# Mutating a minibinder against acyl-CoA thioester hydrolase

The target was an acyl-CoA thioester hydrolase from Micrococcaceae.

Target sequence: MITATIRPRIDDLGPAGHVHNTVLPAWFQEARHDLVEKFLTPQADNPLPLMIKEYTVTFHRELVLTPDVEIKIVVEKIGNSSFVLYEQAHQGGLLSCESRVVYIYVGSDNRPAPIPEDLRTYLKQHGAD

Starting binder: GITTRAEFLFADPDHPAFERELRAMIDAGRAHGFTSEVRRDDRGRVHLFLEATTDDPRATLEDRLMIALAIMDLAPIVARLRIEARMDFDYS

A model of the two together, with the target as the first chain:
């Protein structure tokens, strides 16, 4: 499981004192950076062999300046060529927002390819219980 | 192409700002290629559905998601947002 703590900034707020909805995907993207970086192969023809097939976001409640936001990310599912990240943002012990991102591992022809075994093992280390 | 669908729930359509906020979201959606549908449910709540498909090779799922989230920021009385963006792998 990946965790991060985000301290919202005054500049993240709209006039009503709520965090702008567009800020949250950036926090999730920052939190999953190290996971996605494991797939990076700078010398290859396709240095980042991941495509996003599906992205779902659901907001249940507004985020505010305090307390800090707790991010949790798990690898919810691992298929032959795909995996699903389940992402949550909690504030004050309550689930405020959740997201699912479906990644597809692709070959040089941009078609789905089997996830390499070392990367599959890495994804399993962050699996949901 | 990328197909983006968003659903916005207005729990209080009797709120004085409802008509203005609904119109603002529809207009912003149209500016970004979204078509709109408005439905009332059994509990009297209003659902706004936005949908767009783009074949622009520069488009990303994240950018389409961000547009839908920015549309929600126009309407602080929206009770719930669900957005789904999907990409086809066949870029012929």
């Amino acid at each position: 499981m990946i965790t991060a703590t985000i301290r919202p900034r005054i500049d993240d707020l709209g006039p009503a004192g709520h965090v702008h909805n567009t800020v949250l995907p950036a926090w999730f993207q920052e939190a999953r950076h190290d996971l996605v970086e494991k797939f990076l192969t700078p010398q290859a023809d396709n240095p980042l062999p991941l495509m996003i097939k599906e992205y779902t976001v659901t907001f249940h409640r507004e985020l505010v300046l305090t307390p800090d936001v707790e991010i949790k990310i798990v690898v919810e599912k691992i298929g032959n060529s795909s995996f699903v990240l389940y992402e949550q943002a909690h504030q004050g012990g309550l689930l405020s927002c959740e997201s699912r991102v479906v990644y597809i591992y692709v070959g040089s022809d941009n078609r789905p390819a089997p996830i390499p075994e070392d990367l599959r093992t890495y994804l399993k280390q962050h699996g949901a219980d | 192409g990328i197909t983006t669908r968003a659903e916005f729930l207005f729990a209080d359509p009797d709120h004085p700002a409802f008509e203005r906020e609904l119109r603002a979201m529809i207009d912003a959606g149209r500016a970004h290629g979204f078509t709109s549908e408005v439905r009332r449910d059994d509990r009297g709540r209003v659902h706004l559905f936005l949908e767009a498909t783009t074949d622009d090779p520069r488009a990303t799922l994240e950018d389409r998601l961000m547009i839908a989230l920015a549309i929600m920021d126009l309407a602080p009385i929206v009770a719930r947002l669900r957005i789904e963006a999907r990409m086809d792998f066949d870029y012929s």

All structures and effects on binding described here were computed predictions, and none was measured.

## 1. L69E and E84A

The L69E/E84A mutant showed reduced predicted binding relative to the starting design, the first reference. The binder's helical Leu69 had rested against target Asn21, Thr22, Pro25 and Phe59, while its strand residue Glu84 lay near the like-charged target Glu54. The mutant could not be placed reliably, but burying a charge at 69 was a plausible cost.

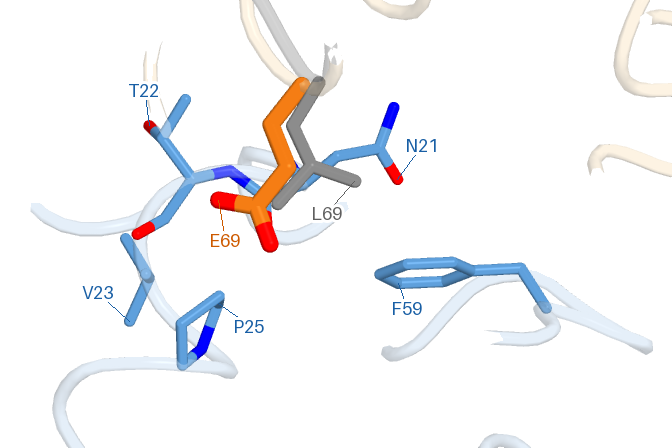
L69E overlaid on the reference pose near target Asn21, Thr22, Pro25 and Phe59, with the old side chain gray, the new one orange and target residues blue. These views use one predicted model apiece and draw its polar contacts as dashes; some don't hold up in repeat predictions, and the text doesn't count them.

## 2. D73L and A85W

With D73L and A85W, binding was predicted to be poorer. Asp73 on the binder's helix had hydrogen-bonded to target Asn21, and Ala85 on its strand had paired with the backbone of target Tyr55. No dependable pose emerged, so lost polar bonds and added bulk both remained possible causes.

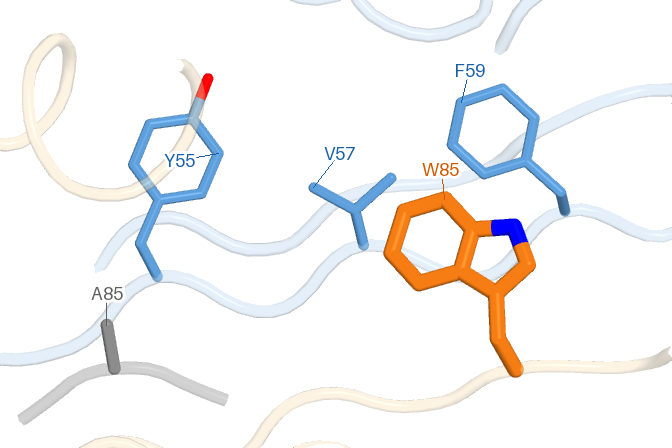
A85W overlaid on the reference pose beside target Tyr55, Val57 and Phe59.

## 3. A79S and A85M

In the A79S/A85M mutant, the modelled interaction was preserved. On the binder's strand, position 79 still only grazed the target, while Met85 kept the backbone bond to target Tyr55 and added packing against it. Binder Asp73 lost part of its hold on target Asn21, perhaps offsetting that gain. Neither mutation was kept.

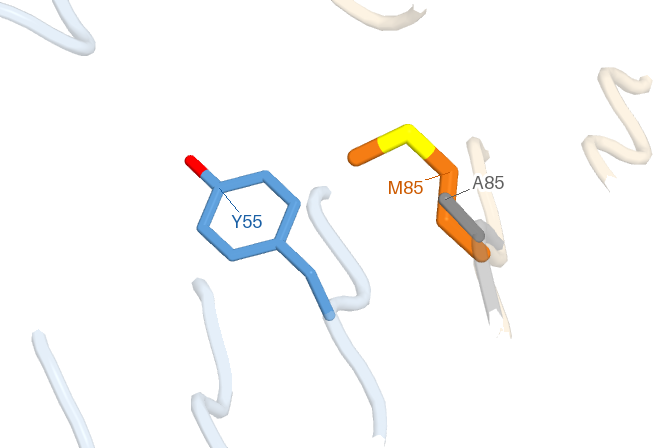
A85M beside target Tyr55.

## 4. A59V

Adding A59V was predicted to make no difference to binding. Neither side chain at this binder loop position made a lasting target contact, and the reference stood.

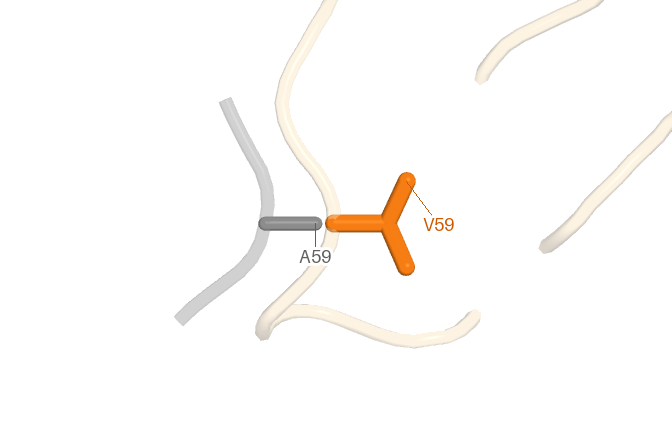
A59V, with no target residue close enough to draw.

## 5. L81R

The L81R mutant showed essentially unchanged predicted binding and was set aside. Binder Leu81 had packed against target Phe59 and bonded to its backbone, whereas arginine merely brushed target Phe59 and Glu62. The contacts did not explain why the strand tolerated this loss.

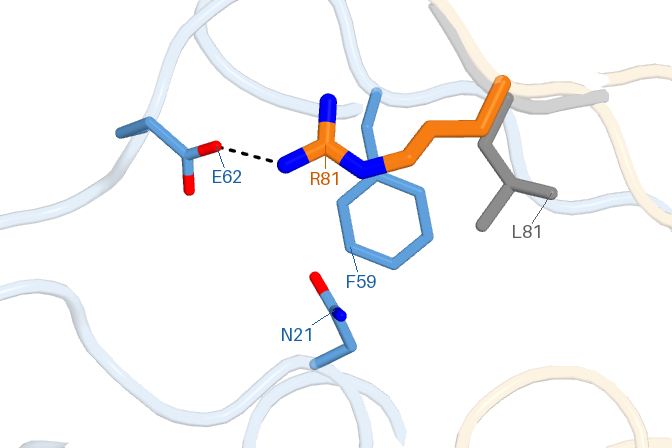
L81R near target Asn21, Phe59 and Glu62.

## 6. E62L and E84T

With E62L and E84T, binding was expected to be better, and this mutant became the reference. On the binder's helix, Leu62 packed against target Tyr55, which glutamate had scarcely reached. On its strand, Thr84 packed against target Glu54 and hydrogen-bonded to Thr56. Replacing a repelled acid with a neutral, strand-favoring residue plausibly helped, even though binder Arg86 lost its salt bridge to Glu54, but neither mutation was tested alone.

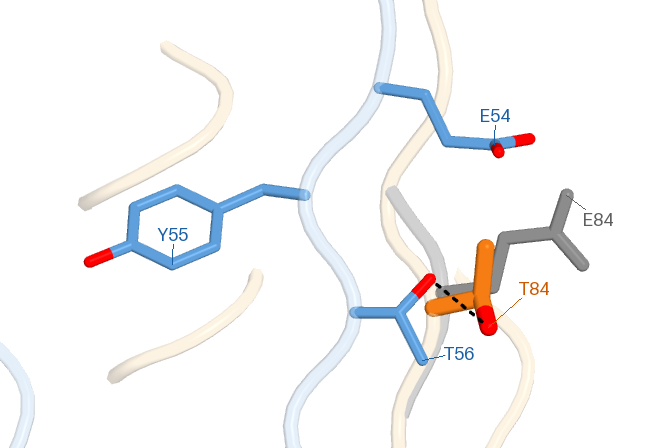
E84T opposite target Glu54, Tyr55 and Thr56.

## 7. L69E and I83P

In the L69E/I83P mutant, the computed interaction was greatly weakened, with no trustworthy pose. Binder Ile83 had paired with the backbone of target Val57, and proline lacks the amide hydrogen that strand pairing uses. Either that or the charge replacing Leu69 could have been responsible.

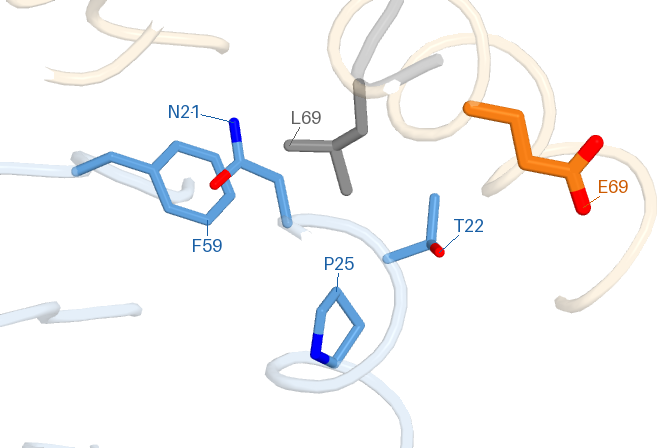
L69E among target Asn21, Thr22, Pro25 and Phe59.

## 8. M72Y and Y91M

Adding M72Y and Y91M left predicted binding about the same, so neither was retained. The binder's helical Tyr72 still met target Asn21 and added a hydrogen bond to target Glu62. Its loop residue Met91 touched target Arg111 as well as Pro112, which tyrosine had already reached. These extra contacts brought no evident net benefit.

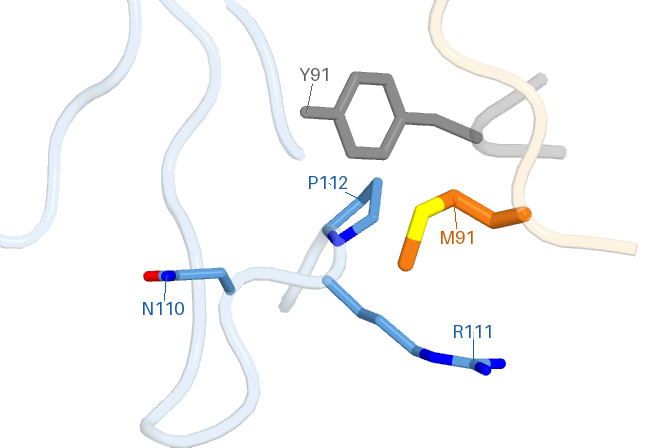
Y91M near target Asn110, Arg111 and Pro112, with the reference overlaid on the new pose.

## 9. L61V and L62E

The L61V/L62E mutant showed improved predicted binding and became the reference. On the binder's helix, Val61 kept leucine's contacts with target Ile52 and Glu54 but exchanged Lys53 for Tyr55. The restored binder Glu62 also packed against Tyr55, and binder Met87 gained target Met51. The shorter valine may have seated the helix better, although the two mutations came together. Only L61V and E84T now distinguished the reference from the start.

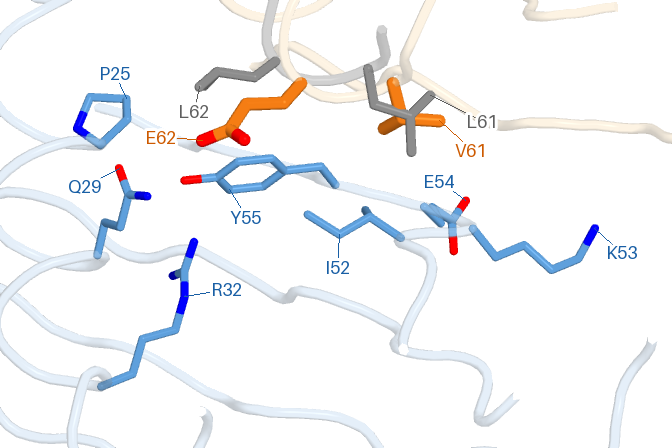
L61V and L62E near target Ile52, Lys53, Glu54 and Tyr55.

## 10. R80M and D88E

With R80M and D88E, binding was predicted to be much poorer. Arg80 on the binder's strand had lain against target His60, but methionine found no stable partner, and loop position 88 remained peripheral. The binder shifted, taking its Val61 and Glu62 off target Tyr55. Arg80 may have helped to position the strand.

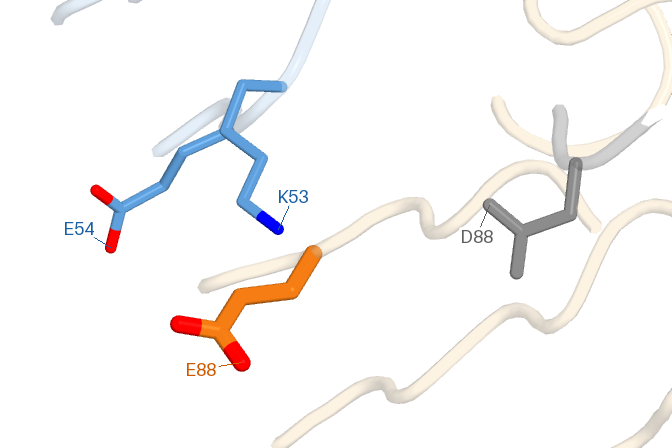
D88E near target Lys53 and Glu54, with the reference overlaid on the new pose.

## 11. L69E

In the single L69E mutant, the modelled interaction was severely weakened. Binder Leu69 had contacted target Asn21, Pro25 and Phe59, and glutamate retained only Pro25. This isolated the mutation shared by mutants 1 and 7, and suggested that the proline and phenylalanine rings offered a carboxylate little compensation for shedding its water.

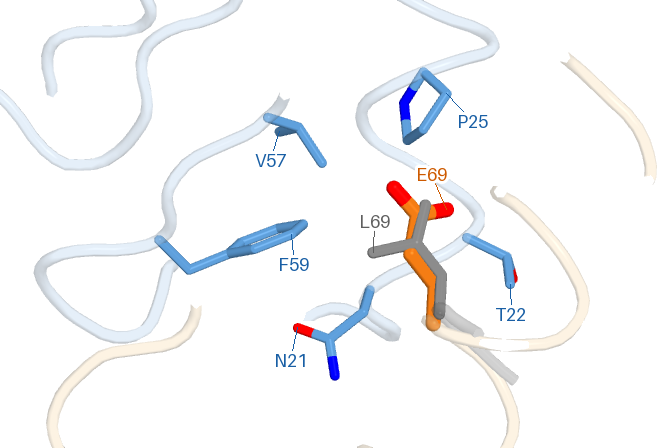
L69E against target Asn21, Thr22, Pro25, Val57 and Phe59.

## 12. P76L and T84M

Adding P76L and T84M made predicted binding far weaker. Binder loop position 76 stayed marginal, while Met84 lost threonine's contact with target Glu54 and hydrogen bond to Thr56. The strand slipped by two residues, pairing binder Ala85 with target Val57 and binder Met87 with target Tyr55. Thr84 may therefore have helped set the register, though P76L could have contributed.

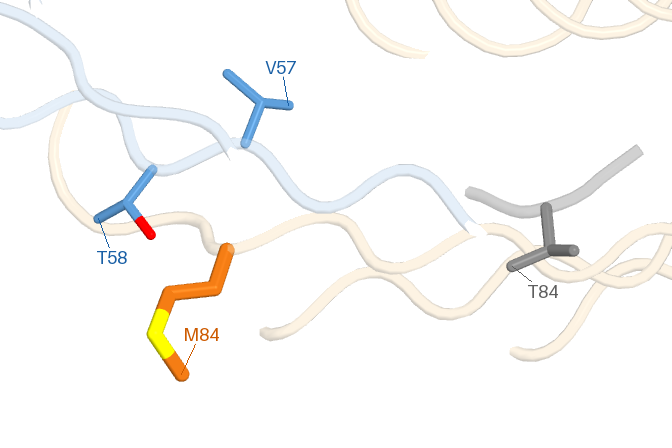
T84M near target Val57 and Thr58, with the reference overlaid on the new pose.

## 13. R80E and R82E

The R80E/R82E mutant showed sharply reduced predicted binding. On the binder's strand, Arg80 had packed against target His60, while Arg82 had contacted target Thr56 and hydrogen-bonded to Thr58. The glutamates kept none of this, and the binder moved. Shorter reach and reversed charge could both have mattered along a target edge flanked by Glu54 and Glu62.

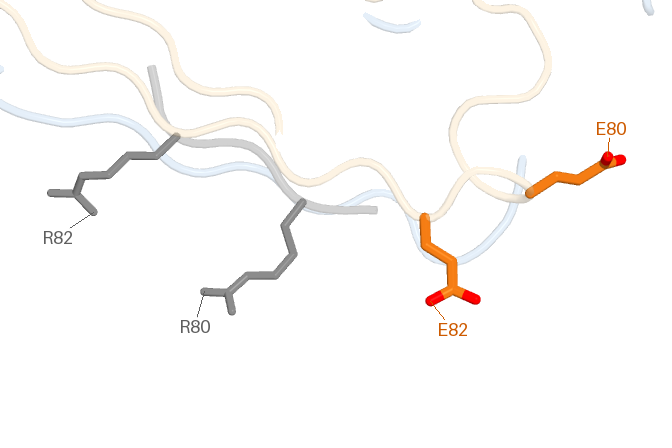
R80E and R82E, with the reference overlaid on the new pose and no target residue near enough to draw.

## 14. V61R

With V61R, binding was expected to be far poorer. Binder Val61 had fitted against target Ile52, Glu54 and Tyr55, whereas arginine lay against Met51 and Ile52. The strand again slipped, and binder Leu65 and Met66 left target Val57 and Pro25, respectively. A long, charged side chain apparently could not fit where valine and leucine had.

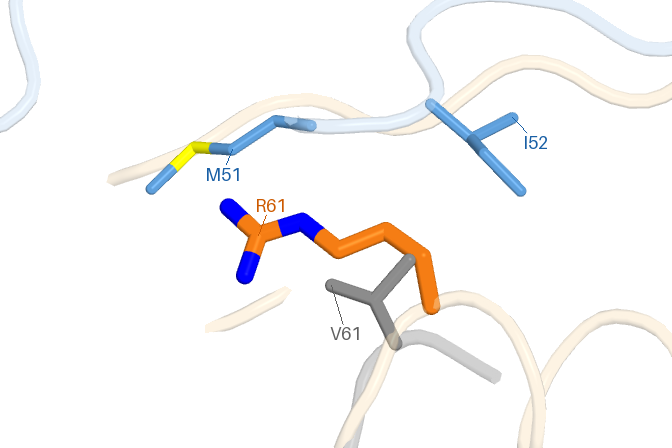
V61R beside target Met51 and Ile52, with the reference overlaid on the new pose.

## 15. A79S and M87N

In the A79S/M87N mutant, the computed interaction was maintained, and the reference stayed. Binder Ser79 only skimmed target His60. Binder Asn87 gave up methionine's packing against target Met51 but kept the backbone bonds to Lys53, suggesting that the main chain mattered most at this end of the strand.

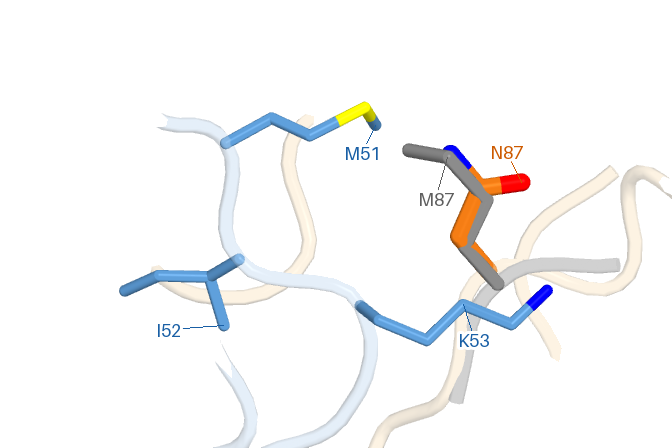
M87N beside target Met51, Ile52 and Lys53.

## 16. A70Y and Y91N

Adding A70Y and Y91N was predicted to weaken binding. Position 70 on the binder's helix hardly reached target Thr22 with either side chain, while its loop residue Asn91 lost tyrosine's packing against target Pro112. That loss may have counted, since the tolerated Met91 had kept the contact, but A70Y could not be excluded.

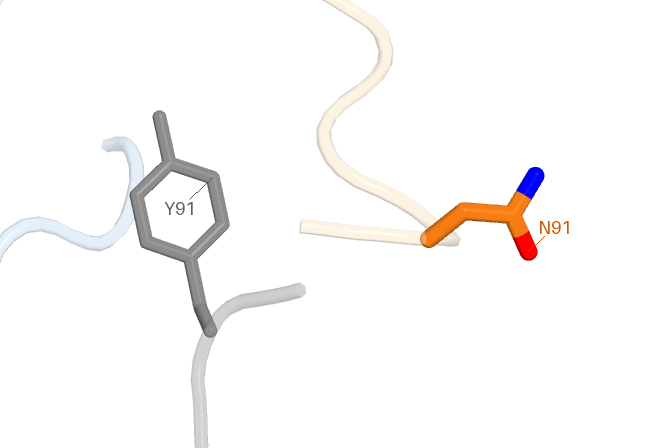
Y91N, with the reference overlaid on the new pose and no target residue within drawing range.

## 17. E62K and M72W

The E62K/M72W mutant showed reduced binding in the model. On the binder's helix, Lys62 traded packing against target Tyr55 for a hydrogen bond to Gln29, and Trp72 reached target Phe59 as well as Asn21. However, binder Leu69 lost target Asn21, and binder Met87 lost its packing against target Met51 and Lys53. The new contacts seemed to come at the expense of existing ones.

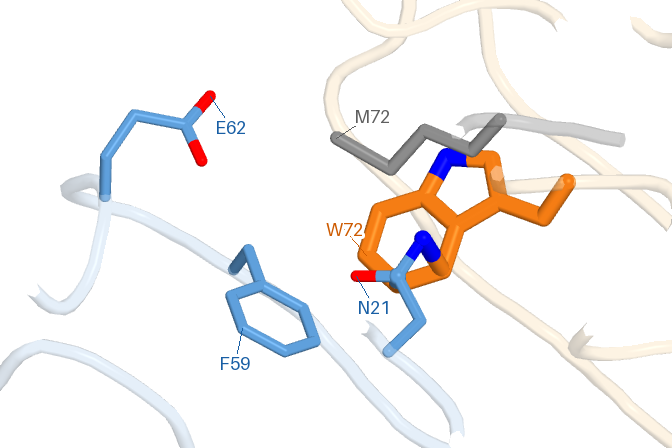
M72W near target Asn21, Phe59 and Glu62.

## 18. A70Y and L81Y

With A70Y and L81Y, predicted binding was poorer. Binder Tyr70 again did little at the interface, while Tyr81 lost leucine's packing and backbone bond with target Phe59, and the pose changed. The ring may have been hard to accommodate at 81, although A70Y was also present in the weaker mutant 16.

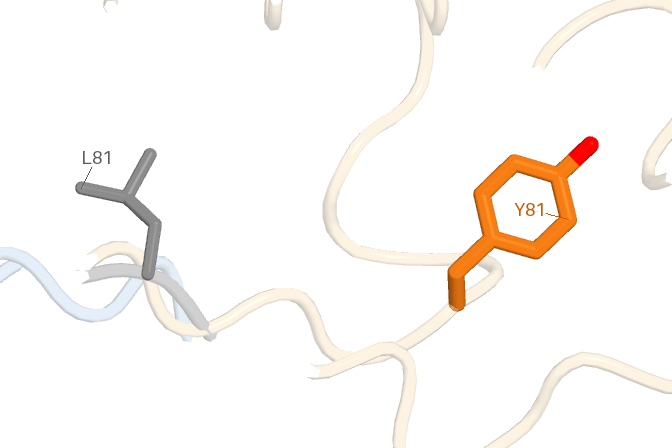
L81Y, with the reference overlaid on the new pose and no target residue close enough to show.

## 19. L81A

In the L81A mutant, the predicted interaction was greatly strengthened, making it the new reference. Binder Ala81 kept both the backbone bond and the packing with target Phe59. Binder Asp73 gained a hydrogen bond to target Thr22, while binder Glu62 left target Tyr55. A methyl group may have let helix and strand settle more comfortably, though arginine's neutral result argued against a simple rule of size.

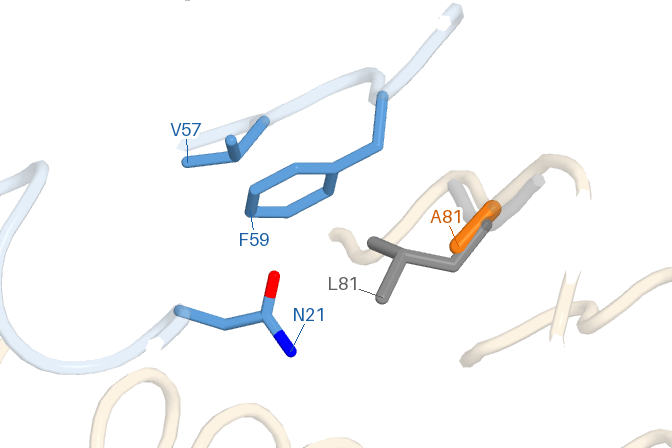
L81A beside target Asn21, Val57 and Phe59.

## The final design and what the target favored

Mutant 19 was the best overall, carrying L61V, L81A and E84T. Its interface was confidently modelled, and its predicted binding was far better than that of the start.

Final binder: GITTRAEFLFADPDHPAFERELRAMIDAGRAHGFTSEVRRDDRGRVHLFLEATTDDPRATVEDRLMIALAIMDLAPIVARARITARMDFDYS

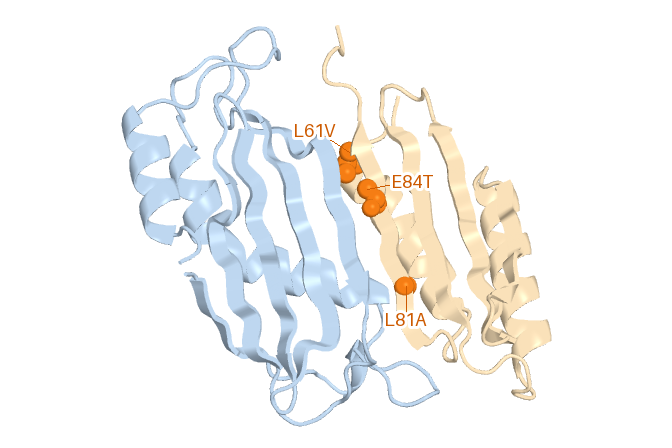
The final complex, with the target pale blue, the binder pale orange and the side chains changed by L61V, L81A and E84T as orange spheres.

The predictions favored a binder strand whose residues 81, 83, 85 and 87 paired with the backbone of target Phe59, Val57, Tyr55 and Lys53, respectively. Alanine served best at 81, while 85 accepted methionine and 87 asparagine. Among the intervening side chains, the preferred set was Arg80 against target His60, Arg82 bonding to target Thr58, and a small, neutral Thr84 bonding to target Thr56.

On the binder's helix, they favored a compact hydrophobic residue at 61 and nonpolar Leu65, Met66 and Leu69 covering target Pro25, Tyr55, Val57 and Phe59. Binder Asp73 supplied hydrogen bonds to target Asn21 and Thr22.

The clearest things to avoid were glutamate at binder position 69 and arginine at 61. Paired mutations also cast doubt on proline within the strand, acids at 80 and 82, and large aromatics at 81 or 85. Extra contacts did not reliably improve predicted binding, and every mutant that displaced the binder or slipped its strand fared worse.